User: The target is the cAMP-activated global transcriptional regulator CRP, and a 70-residue minibinder is the first parent sequence. The structures and the binding calls discussed here are all computed; none has been measured.
Target sequence: MIENVSIFEGMAPSDLALIEQRMVRRTYPRNTIILSEGDNSDSLYVILSGRVKVYLNDENGKEAIINYQEAGEYFGELSLIDDYKRSASIMTMVKSTMAIMSKQAFHQVMKSNPDIAIHLLKDMVHRVRTLTNEVKSLVLSDVYGRLSKTLLSMAIERDGIMVIEGHVTQQELANRIGASREMVCRIFKDLVKGGYITTGSNQFTINKQLPARY
Starting binder sequence: DKFTDKELRDIADALKGLDITDPRLLRVMVKLIAMFPEHKDELLDYFKDDPDVSAFLRKVFKRVAEEDNN

Predicted complex (target, then binder):
Amino acid sequence: MIENVSIFEGMAPSDLALIEQRMVRRTYPRNTIILSEGDNSDSLYVILSGRVKVYLNDENGKEAIINYQEAGEYFGELSLIDDYKRSASIMTMVKSTMAIMSKQAFHQVMKSNPDIAIHLLKDMVHRVRTLTNEVKSLVLSDVYGRLSKTLLSMAIERDGIMVIEGHVTQQELANRIGASREMVCRIFKDLVKGGYITTGSNQFTINKQLPARY
Amino acid sequence: DKFTDKELRDIADALKGLDITDPRLLRVMVKLIAMFPEHKDELLDYFKDDPDVSAFLRKVFKRVAEEDNN
């Protein structure tokens, strides 16, 4: 059962049996809150069956779903390493069975089985890269919206062509819209490559309708 | 906590300009690596084909070694 969990990958059956002896199985009905944001948690949870949602509540009580997790996945590990409170709430979506390990047992298990720590680190690297890519995608889309509006507001029509006159730098545009120069530079390069904007010594020309989305 | 926010950002740069979008996850990764200083060579070998992670690991282990010398 736990042999399919990434952090226990490749462990001998005898070692898995010792780890399982340090765990307690609990079954939760559907729609059961297992952990609440702000809780002091001292346990690792491994999903043996079922499905949970990971979520936050905004100041108006509306849920923001961060993720879903299923059998073979685990949660609660961050608090075991940094001793900080839970940053999100976890609720069962269906009847779910968990294997639960205490903080002290988890630390002892890692010390006896360093490969668990290596696999945990691998999972965290993947998670960091996934989150970074998602944030970069959202930020670039938002920055483009602000940049395109600013460019259009600065443009004047001259002889049927939209022109932005003056020495407007990418750094100045970044400052106006509250973005990094690097983000503006990337978007600007793509707009020029696509023929939407032409740059000159003292002006920019908007050659065709800017894309609705980046 | 032995790592300042500036030190964490400097270490995080090894992951190719990672903005601190989840500083808790970064801190947890640093703490986890620091718990296993005797496995430095094993960790570096495991991630040898990932230059960003390798650079990240090297920065963490360098900081750990500086603390032990003090």
């Amino acid at each position: 059962m736990i042999e399919n969990v990434s952090i226990f990958e490749g462990m001998a059956p005898s070692d898995l049996a010792l780890i399982e002896q340090r765990m307690v199985r609990r079954t939760y009905p559907r729609n059961t809150i297992i952990l609440s944001e702000g809780d002091n948690s001292d346990s690792l949870y491994v999903i043996l069956s079922g499905r949970v949602k990971v979520y936050l509540n905004d100041e108006n009580g509306k849920e923001a779903i961060i993720n879903y997790q299923e059998a073979g996945e685990y949660f609660g590990e961050l608090s075991l390493i940094d001793d900080y409170k839970r940053s999100a709430s976890i609720m069962t979506m269906v009847k779910s069975t968990m294997a639960i390990m205490s903080k002290q047992a988890f630390h002892q298990v890692m010390k006896s089985n360093p490969d668990i720590a290596i696999h945990l680190l691998k999972d965290m690297v993947h998670r960091v890269r996934t989150l970074t890519n998602e944030v970069k995608s959202l930020v670039l889309s938002d920055v483009y919206g602000r940049l395109s509006k600013t460019l259009l507001s600065m443009a004047i029509e001259r002889d049927g062509i939209m022109v932005i006159e003056g020495h407007v730098t990418q750094q100045e545009l970044a400052n106006r819209i509250g973005a990094s120069r690097e983000m503006v530079c990337r978007i600007f390069k793509d707009l020029v490559k696509g023929g939407y904007i032409t740059t000159g010594s003292n002006q920019f020309t908007i050659n065709k309708q800017l894309p609705a989305r980046y | 906590d032995k790592f300042t926010d500036k030190e964490l950002r400097d270490i995080a740069d090894a992951l190719k300009g990672l903005d601190i979008t989840d500083p808790r996850l970064l801190r947890v990764m640093v703490k986890l690596i620091a718990m296993f200083p005797e496995h430095k060579d094993e960790l570096l070998d495991y991630f040898k084909d990932d230059p960003d992670v390798s650079a990240f690991l090297r920065k963490v282990f360098k900081r750990v070694a500086e603390e032990d010398n003090n």
The first edit is R24Q, in helix 2 of the binder. What does R24 do, and how does the variant fare?

Reply: In the parent sequence, binder R24 lies against target L78, D82 and Y84. It forms a salt bridge with D82 and hydrogen-bonds to S79 and to the backbone of Y84 and K85. The variant is predicted to be deleterious, so the parent sequence stays. The model finds no reliable placement for Q24, leaving no new contacts to read. A likely reason is charge: glutamine is neutral and cannot form a salt bridge with D82.

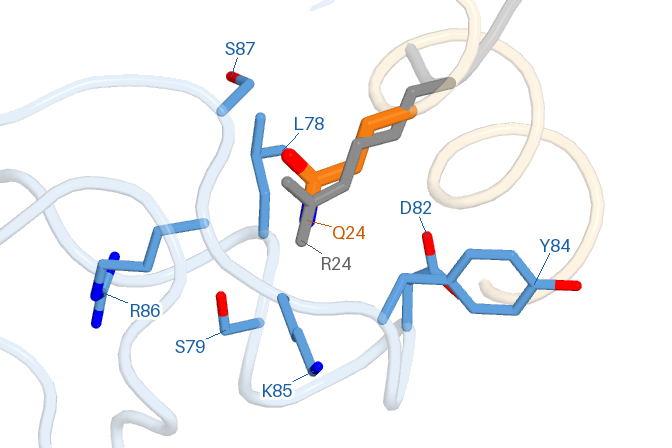
Close-up of R24Q, with the old side chain in gray, the new one in orange and target residues including L78, D82 and Y84 in blue. These views use one predicted model apiece and draw its polar contacts as dashes; the description keeps to bonds found in a majority of the models.

User: What if R24Q comes together with K2F, in the loop at the start of the binder?

Reply: R24 has the same contacts as before, while K2 has no steady partner on the target. This variant also ranks lower than the parent sequence, by the model, and is dropped. F2 finds no steady partner either. Q24 touches Y84 and hydrogen-bonds to the backbone of K85, but its salt bridge with D82 is gone. Binder K31 picks up a salt bridge with D82, which evidently doesn't make up the difference. The lost charge at position 24 probably matters again, though the pair can't show what K2F adds.

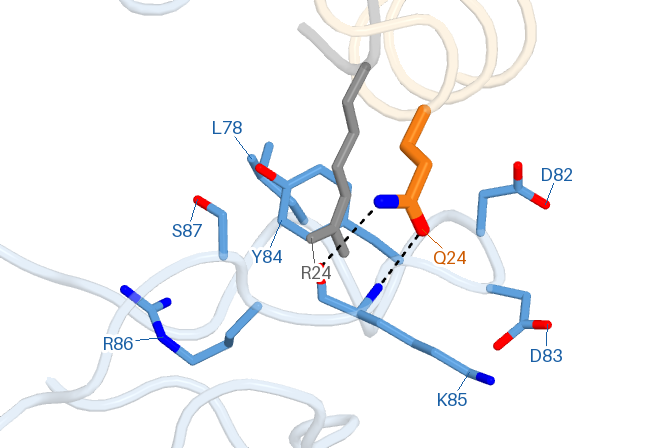
Close-up of R24Q in the variant that also carries K2F, near target residues D82, Y84 and K85.

User: Next come A14V in helix 1 and V53T in helix 4. What do those two residues touch?

Reply: A14 has no steady contact, and V53 rests on target V125. With both edits, the variant is predicted to be strongly beneficial, and it becomes the new parent sequence. V14 now touches V125, V128 and R129, while T53 touches nothing steadily. The whole pose also shifts: K2 gains a salt bridge with D115 and reaches I118, as does F3, while R24 gives up its salt bridge with D82 and its hydrogen bond to S79. The larger, greasy valine at 14 plausibly helps, but the two edits were not separated, so neither can take the credit alone.

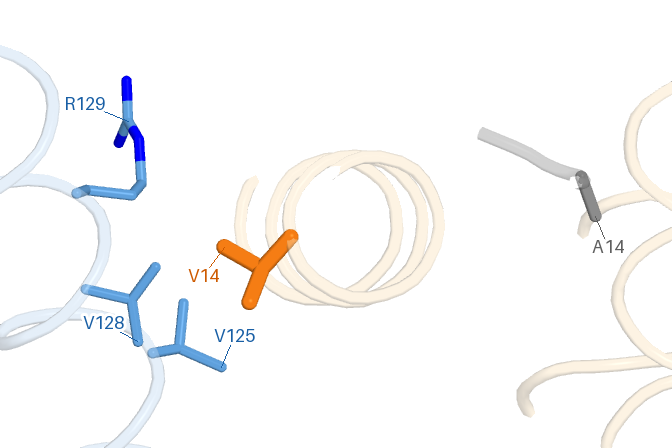
Close-up of A14V beside target residues V125, V128 and R129, with the old binder laid onto the new pose.

User: On that new parent sequence, how about E7R in helix 1 with K31Y in helix 2?

Reply: Both old residues hold salt bridges: E7 with target K122, and K31 with target D82. The variant is far less likely to bind, by the model, so the parent sequence is kept. Neither R7 nor Y31 is placed with any confidence. Charge offers a likely explanation, since E7R would put a positive side chain near the positive K122, and K31Y removes the positive partner of D82. How the loss divides between them is unknown.

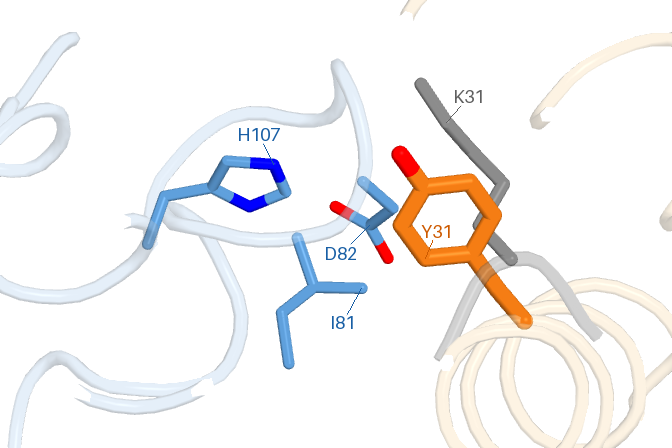
Close-up of K31Y in the variant that also carries E7R, with target residues I81, D82 and H107.

User: Now a single edit that keeps the charge: R27K, in helix 2.

Reply: R27 touches target D82 and forms a salt bridge with it. The variant ranks higher than the parent sequence in the predictions, and R27K is carried forward. K27 keeps both the contact and the salt bridge, so its own contacts don't explain the gain. The changes lie nearby: K31 hydrogen-bonds to the backbone of I81, L32 reaches M124 and F36 reaches M110, while M29 loses V125. Those added contacts may be what helps.

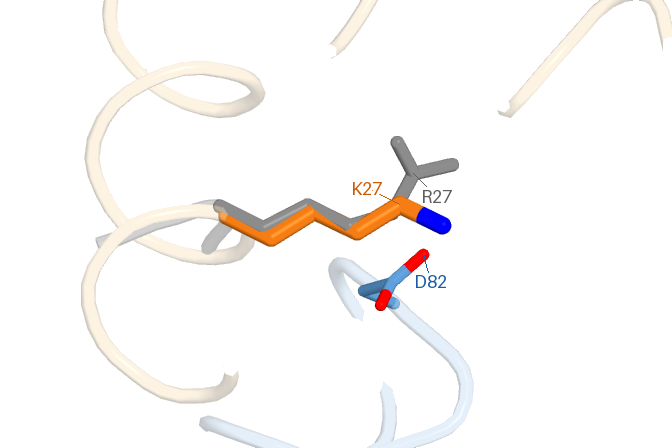
Close-up of R27K beside target residue D82.

User: And M29A with M35Q, both in helix 2?

Reply: M29 sits on target M124, and M35 on target I81. This variant is predicted to be strongly deleterious, and the parent sequence stands. A29 has only slight contact with L121 and M124, and Q35 only slight contact with M110 and A117. L32 also loses M124, and F36 loses M110. Some contacts appear, including one from L25 to M124, without rescuing the variant. Alanine is small and glutamine polar, so both probably offer less to a greasy surface, but their shares can't be separated.

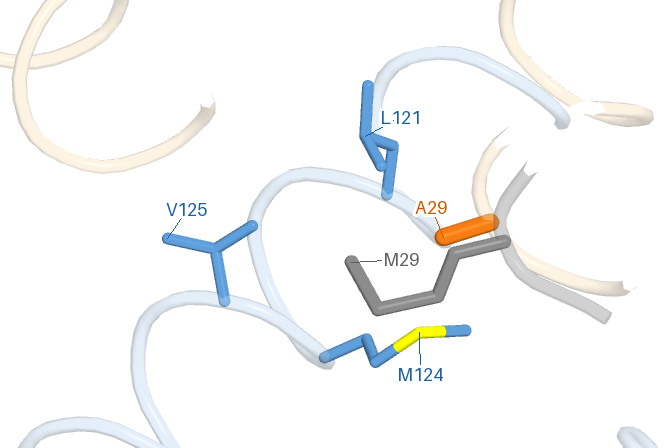
Close-up of M29A in the variant that also carries M35Q, near target residues L121, M124 and V125.

User: What about I11V in helix 1, paired with K27R, which puts the original arginine back?

Reply: I11 rests on target L121, and K27 holds its salt bridge with D82. The pair ranks far lower than the parent sequence, by the model, and is not kept. Neither new side chain gets a dependable position. Restoring R27 alone would simply give back the previous parent sequence, which ranks lower by a smaller step. That suggests I11V carries a cost of its own, perhaps because valine is smaller than isoleucine.

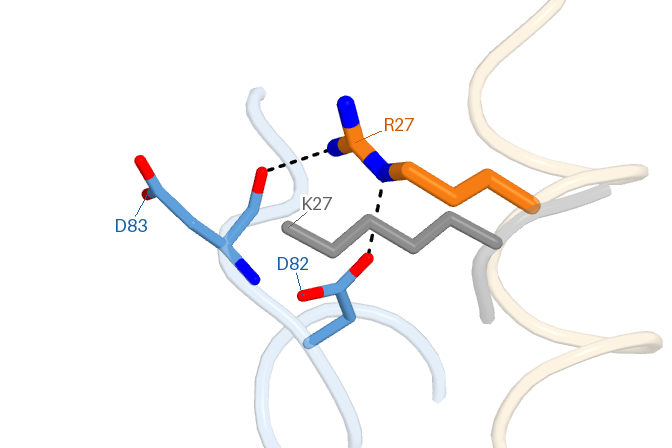
Close-up of K27R in the variant that also carries I11V, with target residues D82 and D83.

User: Then D10S in helix 1 and H39Q in helix 3?

Reply: D10 forms a salt bridge with target R129, and H39 lies on target I118. With both edits, the variant is less likely to bind, by the model, and the parent sequence remains. S10 keeps only a slight touch on V125 and R129, whereas Q39 still lies on I118. L32 also loses M124. The missing negative charge opposite R129 is the likelier cause, although H39Q can't be cleared.

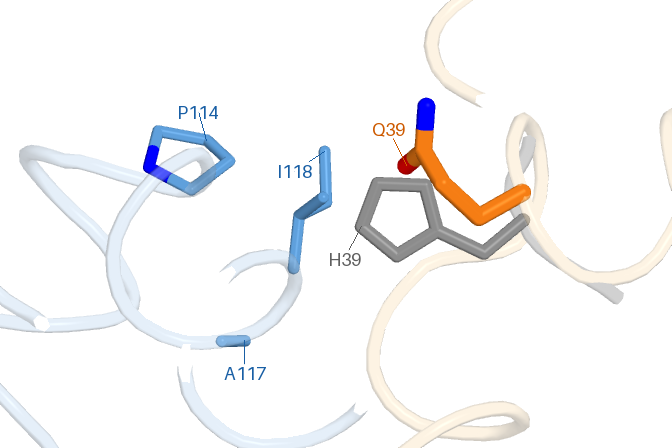
Close-up of H39Q in the variant that also carries D10S, with target residues P114, A117 and I118.

User: Suppose two positions turn to leucine: K2L and M29L.

Reply: In the current parent sequence, K2 has a salt bridge with target D115 and touches I118, while M29 sits on M124. The variant is predicted to be strongly deleterious and is set aside. No trustworthy position emerges for either leucine. K2L does remove the charge that pairs with D115, a plausible part of the loss. M29L is harder to read, because leucine is also greasy and the contacts give no reason.

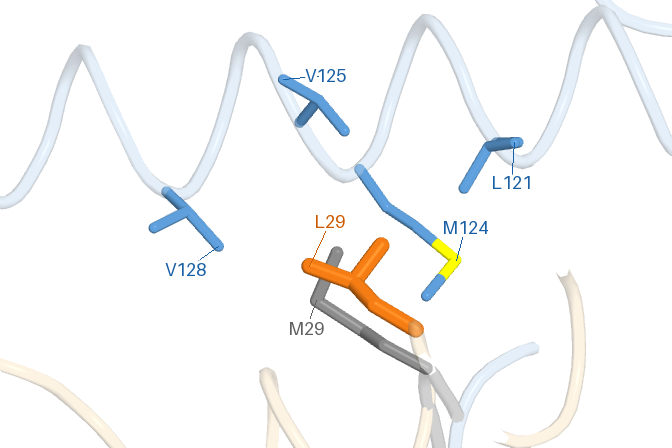
Close-up of M29L in the variant that also carries K2L, around target residues L121, M124, V125 and V128.

User: And larger aromatic side chains in helix 2, R24Y with M29W?

Reply: Since the pose shifted, R24 touches only target Y84; M29 still sits on M124. By the model, this variant is far less likely to bind, and the parent sequence is unchanged. The prediction gives no firm location for Y24 or W29. Tryptophan is much bulkier than methionine and may not fit, while R24Y removes a positive charge from a region containing D82. The pair leaves those two effects tangled.

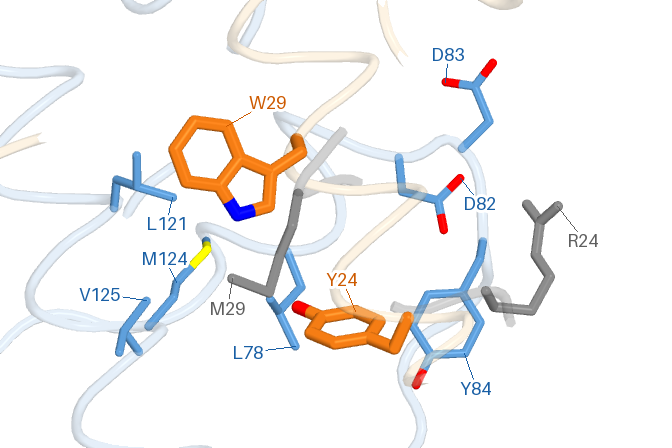
Close-up of R24Y and M29W, with target residues D82, Y84, L121 and M124 among those drawn.

User: How does a subtle change do, L18I in helix 1?

Reply: L18 makes only slight contact with target V128. The variant ranks lower than the parent sequence in the predictions, so leucine stays. I18 keeps the same slight contact. The two side chains match in size and greasiness, and the contacts don't explain the drop.

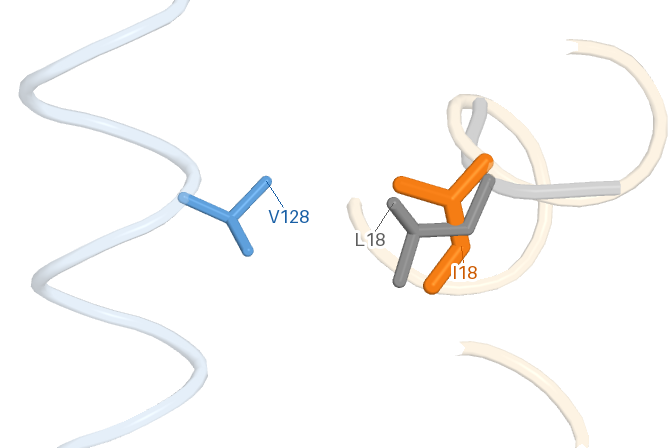
Close-up of L18I near target residue V128.

User: Back to position 24, this time with R24I alone.

Reply: R24 touches target Y84. The edit is predicted to be strongly deleterious, and R24 is retained. I24 has no confident placement to interpret. With no second edit involved, the loss belongs to this substitution. Isoleucine is shorter and uncharged, which probably suits this polar edge of the site less well.

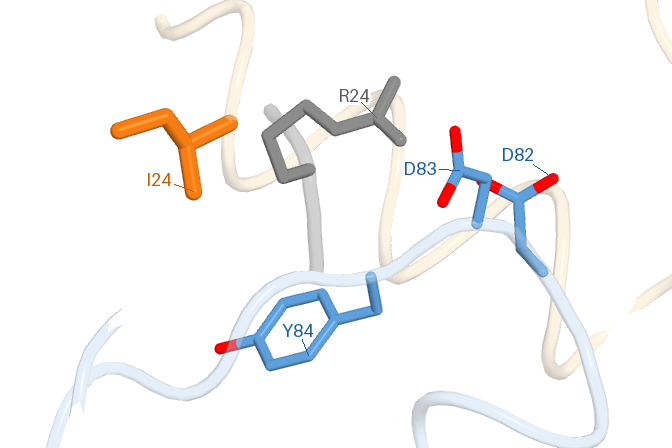
Close-up of R24I near target residues D82, D83 and Y84, with the variant laid onto the earlier design's pose.

User: Next, F36L in the loop after helix 2, with D68E in helix 4?

Reply: F36 touches target M110, P114 and A117. D68 lies close to D82, a pairing of like charges. Together the edits rank far lower than the parent sequence, by the model, and neither is adopted. Both new side chains lack a credible pose. D68E keeps the negative charge, so it does nothing to relieve that clash; F36L gives up an aromatic ring and some size, perhaps the greater loss. The pairing leaves this unproven.

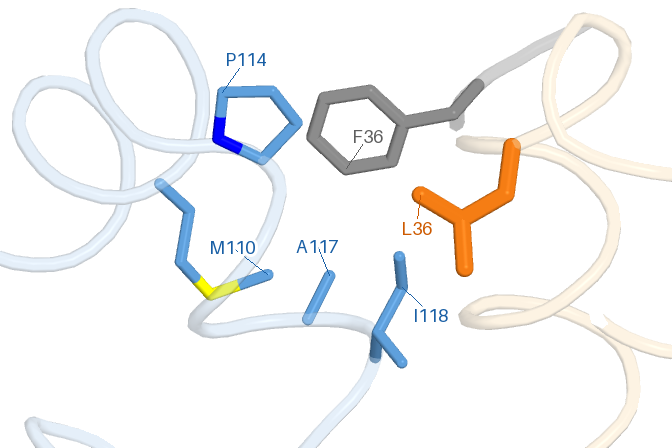
Close-up of F36L in the variant that also carries D68E, with target residues M110, P114, A117 and I118.

User: K2F again, now in the shifted pose and paired with H39K?

Reply: Here K2 has its salt bridge with target D115 and touches I118, which H39 also touches. The variant is predicted to be deleterious, leaving the parent sequence in place. F2 and K39 both still reach I118, but the salt bridge with D115 is gone. M29 gains V125 while L32 loses M124. Losing the charge at position 2 is a reasonable explanation, with H39K as a possible contributor.

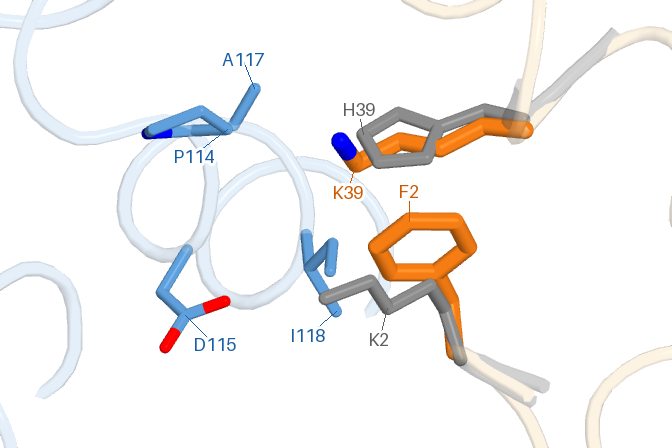
Close-up of K2F and H39K near target residues P114, D115, A117 and I118.

User: And I33R in helix 2 with H39Y in helix 3?

Reply: I33 sits on target L121, and H39 on I118. The pair is far less likely to bind, by the model, and is rejected. Neither R33 nor Y39 settles into a reliable pose. Placing a charged arginine where isoleucine meets a greasy leucine is the likeliest problem, though H39Y may add to it.

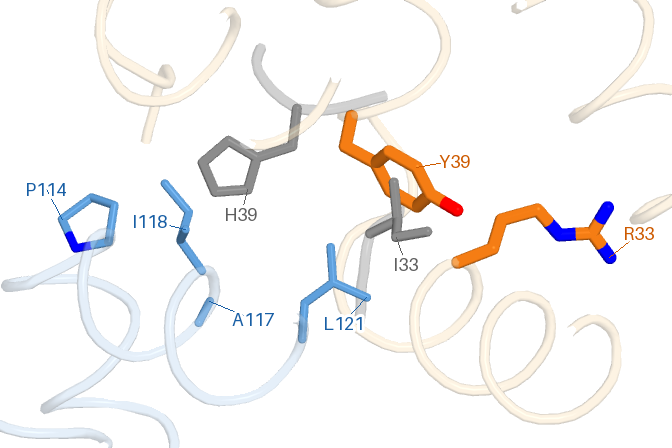
Close-up of I33R and H39Y, with target residues P114, A117, I118 and L121.

User: Which sequence ends up best, and what does this target want from a binder?

Reply: The best is the parent sequence carrying A14V, V53T and R27K, which ranks far above the starting design in the predictions.
Final binder sequence: DKFTDKELRDIADVLKGLDITDPRLLKVMVKLIAMFPEHKDELLDYFKDDPDTSAFLRKVFKRVAEEDNN

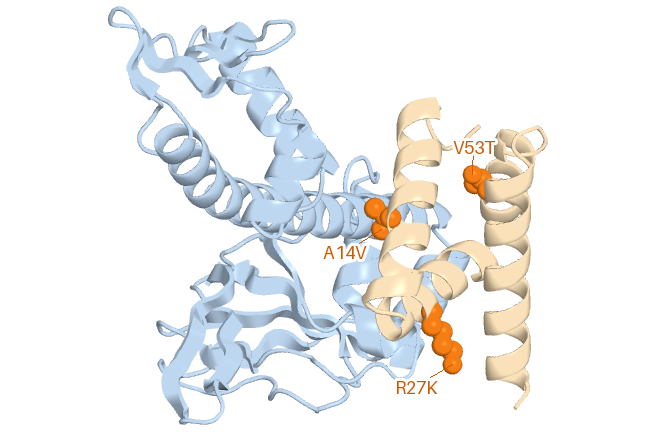
The whole final complex, with the target in pale blue, the binder in pale orange and the side chains that differ from the start as orange spheres.

User: So what should I carry into the next design?

Reply: The predictions favor a greasy core ringed by matched charges. Target L121, M124 and V125 anchor that core, with I81, M110, A117 and I118 alongside. Binder I11, M29, I33 and F36 face it and are best left greasy and close to their present size. Alanine, leucine and tryptophan at 29 all go with large predicted losses, though always beside another edit. Valine at 14 looks favorable, with its credit shared with V53T.

Around the core, keep positive side chains at 2, 27 and 31 for target D115 and D82, and negative ones at 7 and 10 for K122 and R129. Lysine is preferred over arginine at 27. Arginine at 24 is the best-supported choice: glutamine and isoleucine each rank lower as single edits. Histidine at 39 outranks every variant tried there, but only in pairs, so its own value is uncertain.

Avoid removing or reversing a paired charge, placing charge against the greasy core, or trimming the side chains that fill it. Even mild swaps such as L18I can rank lower for reasons the contacts don't show.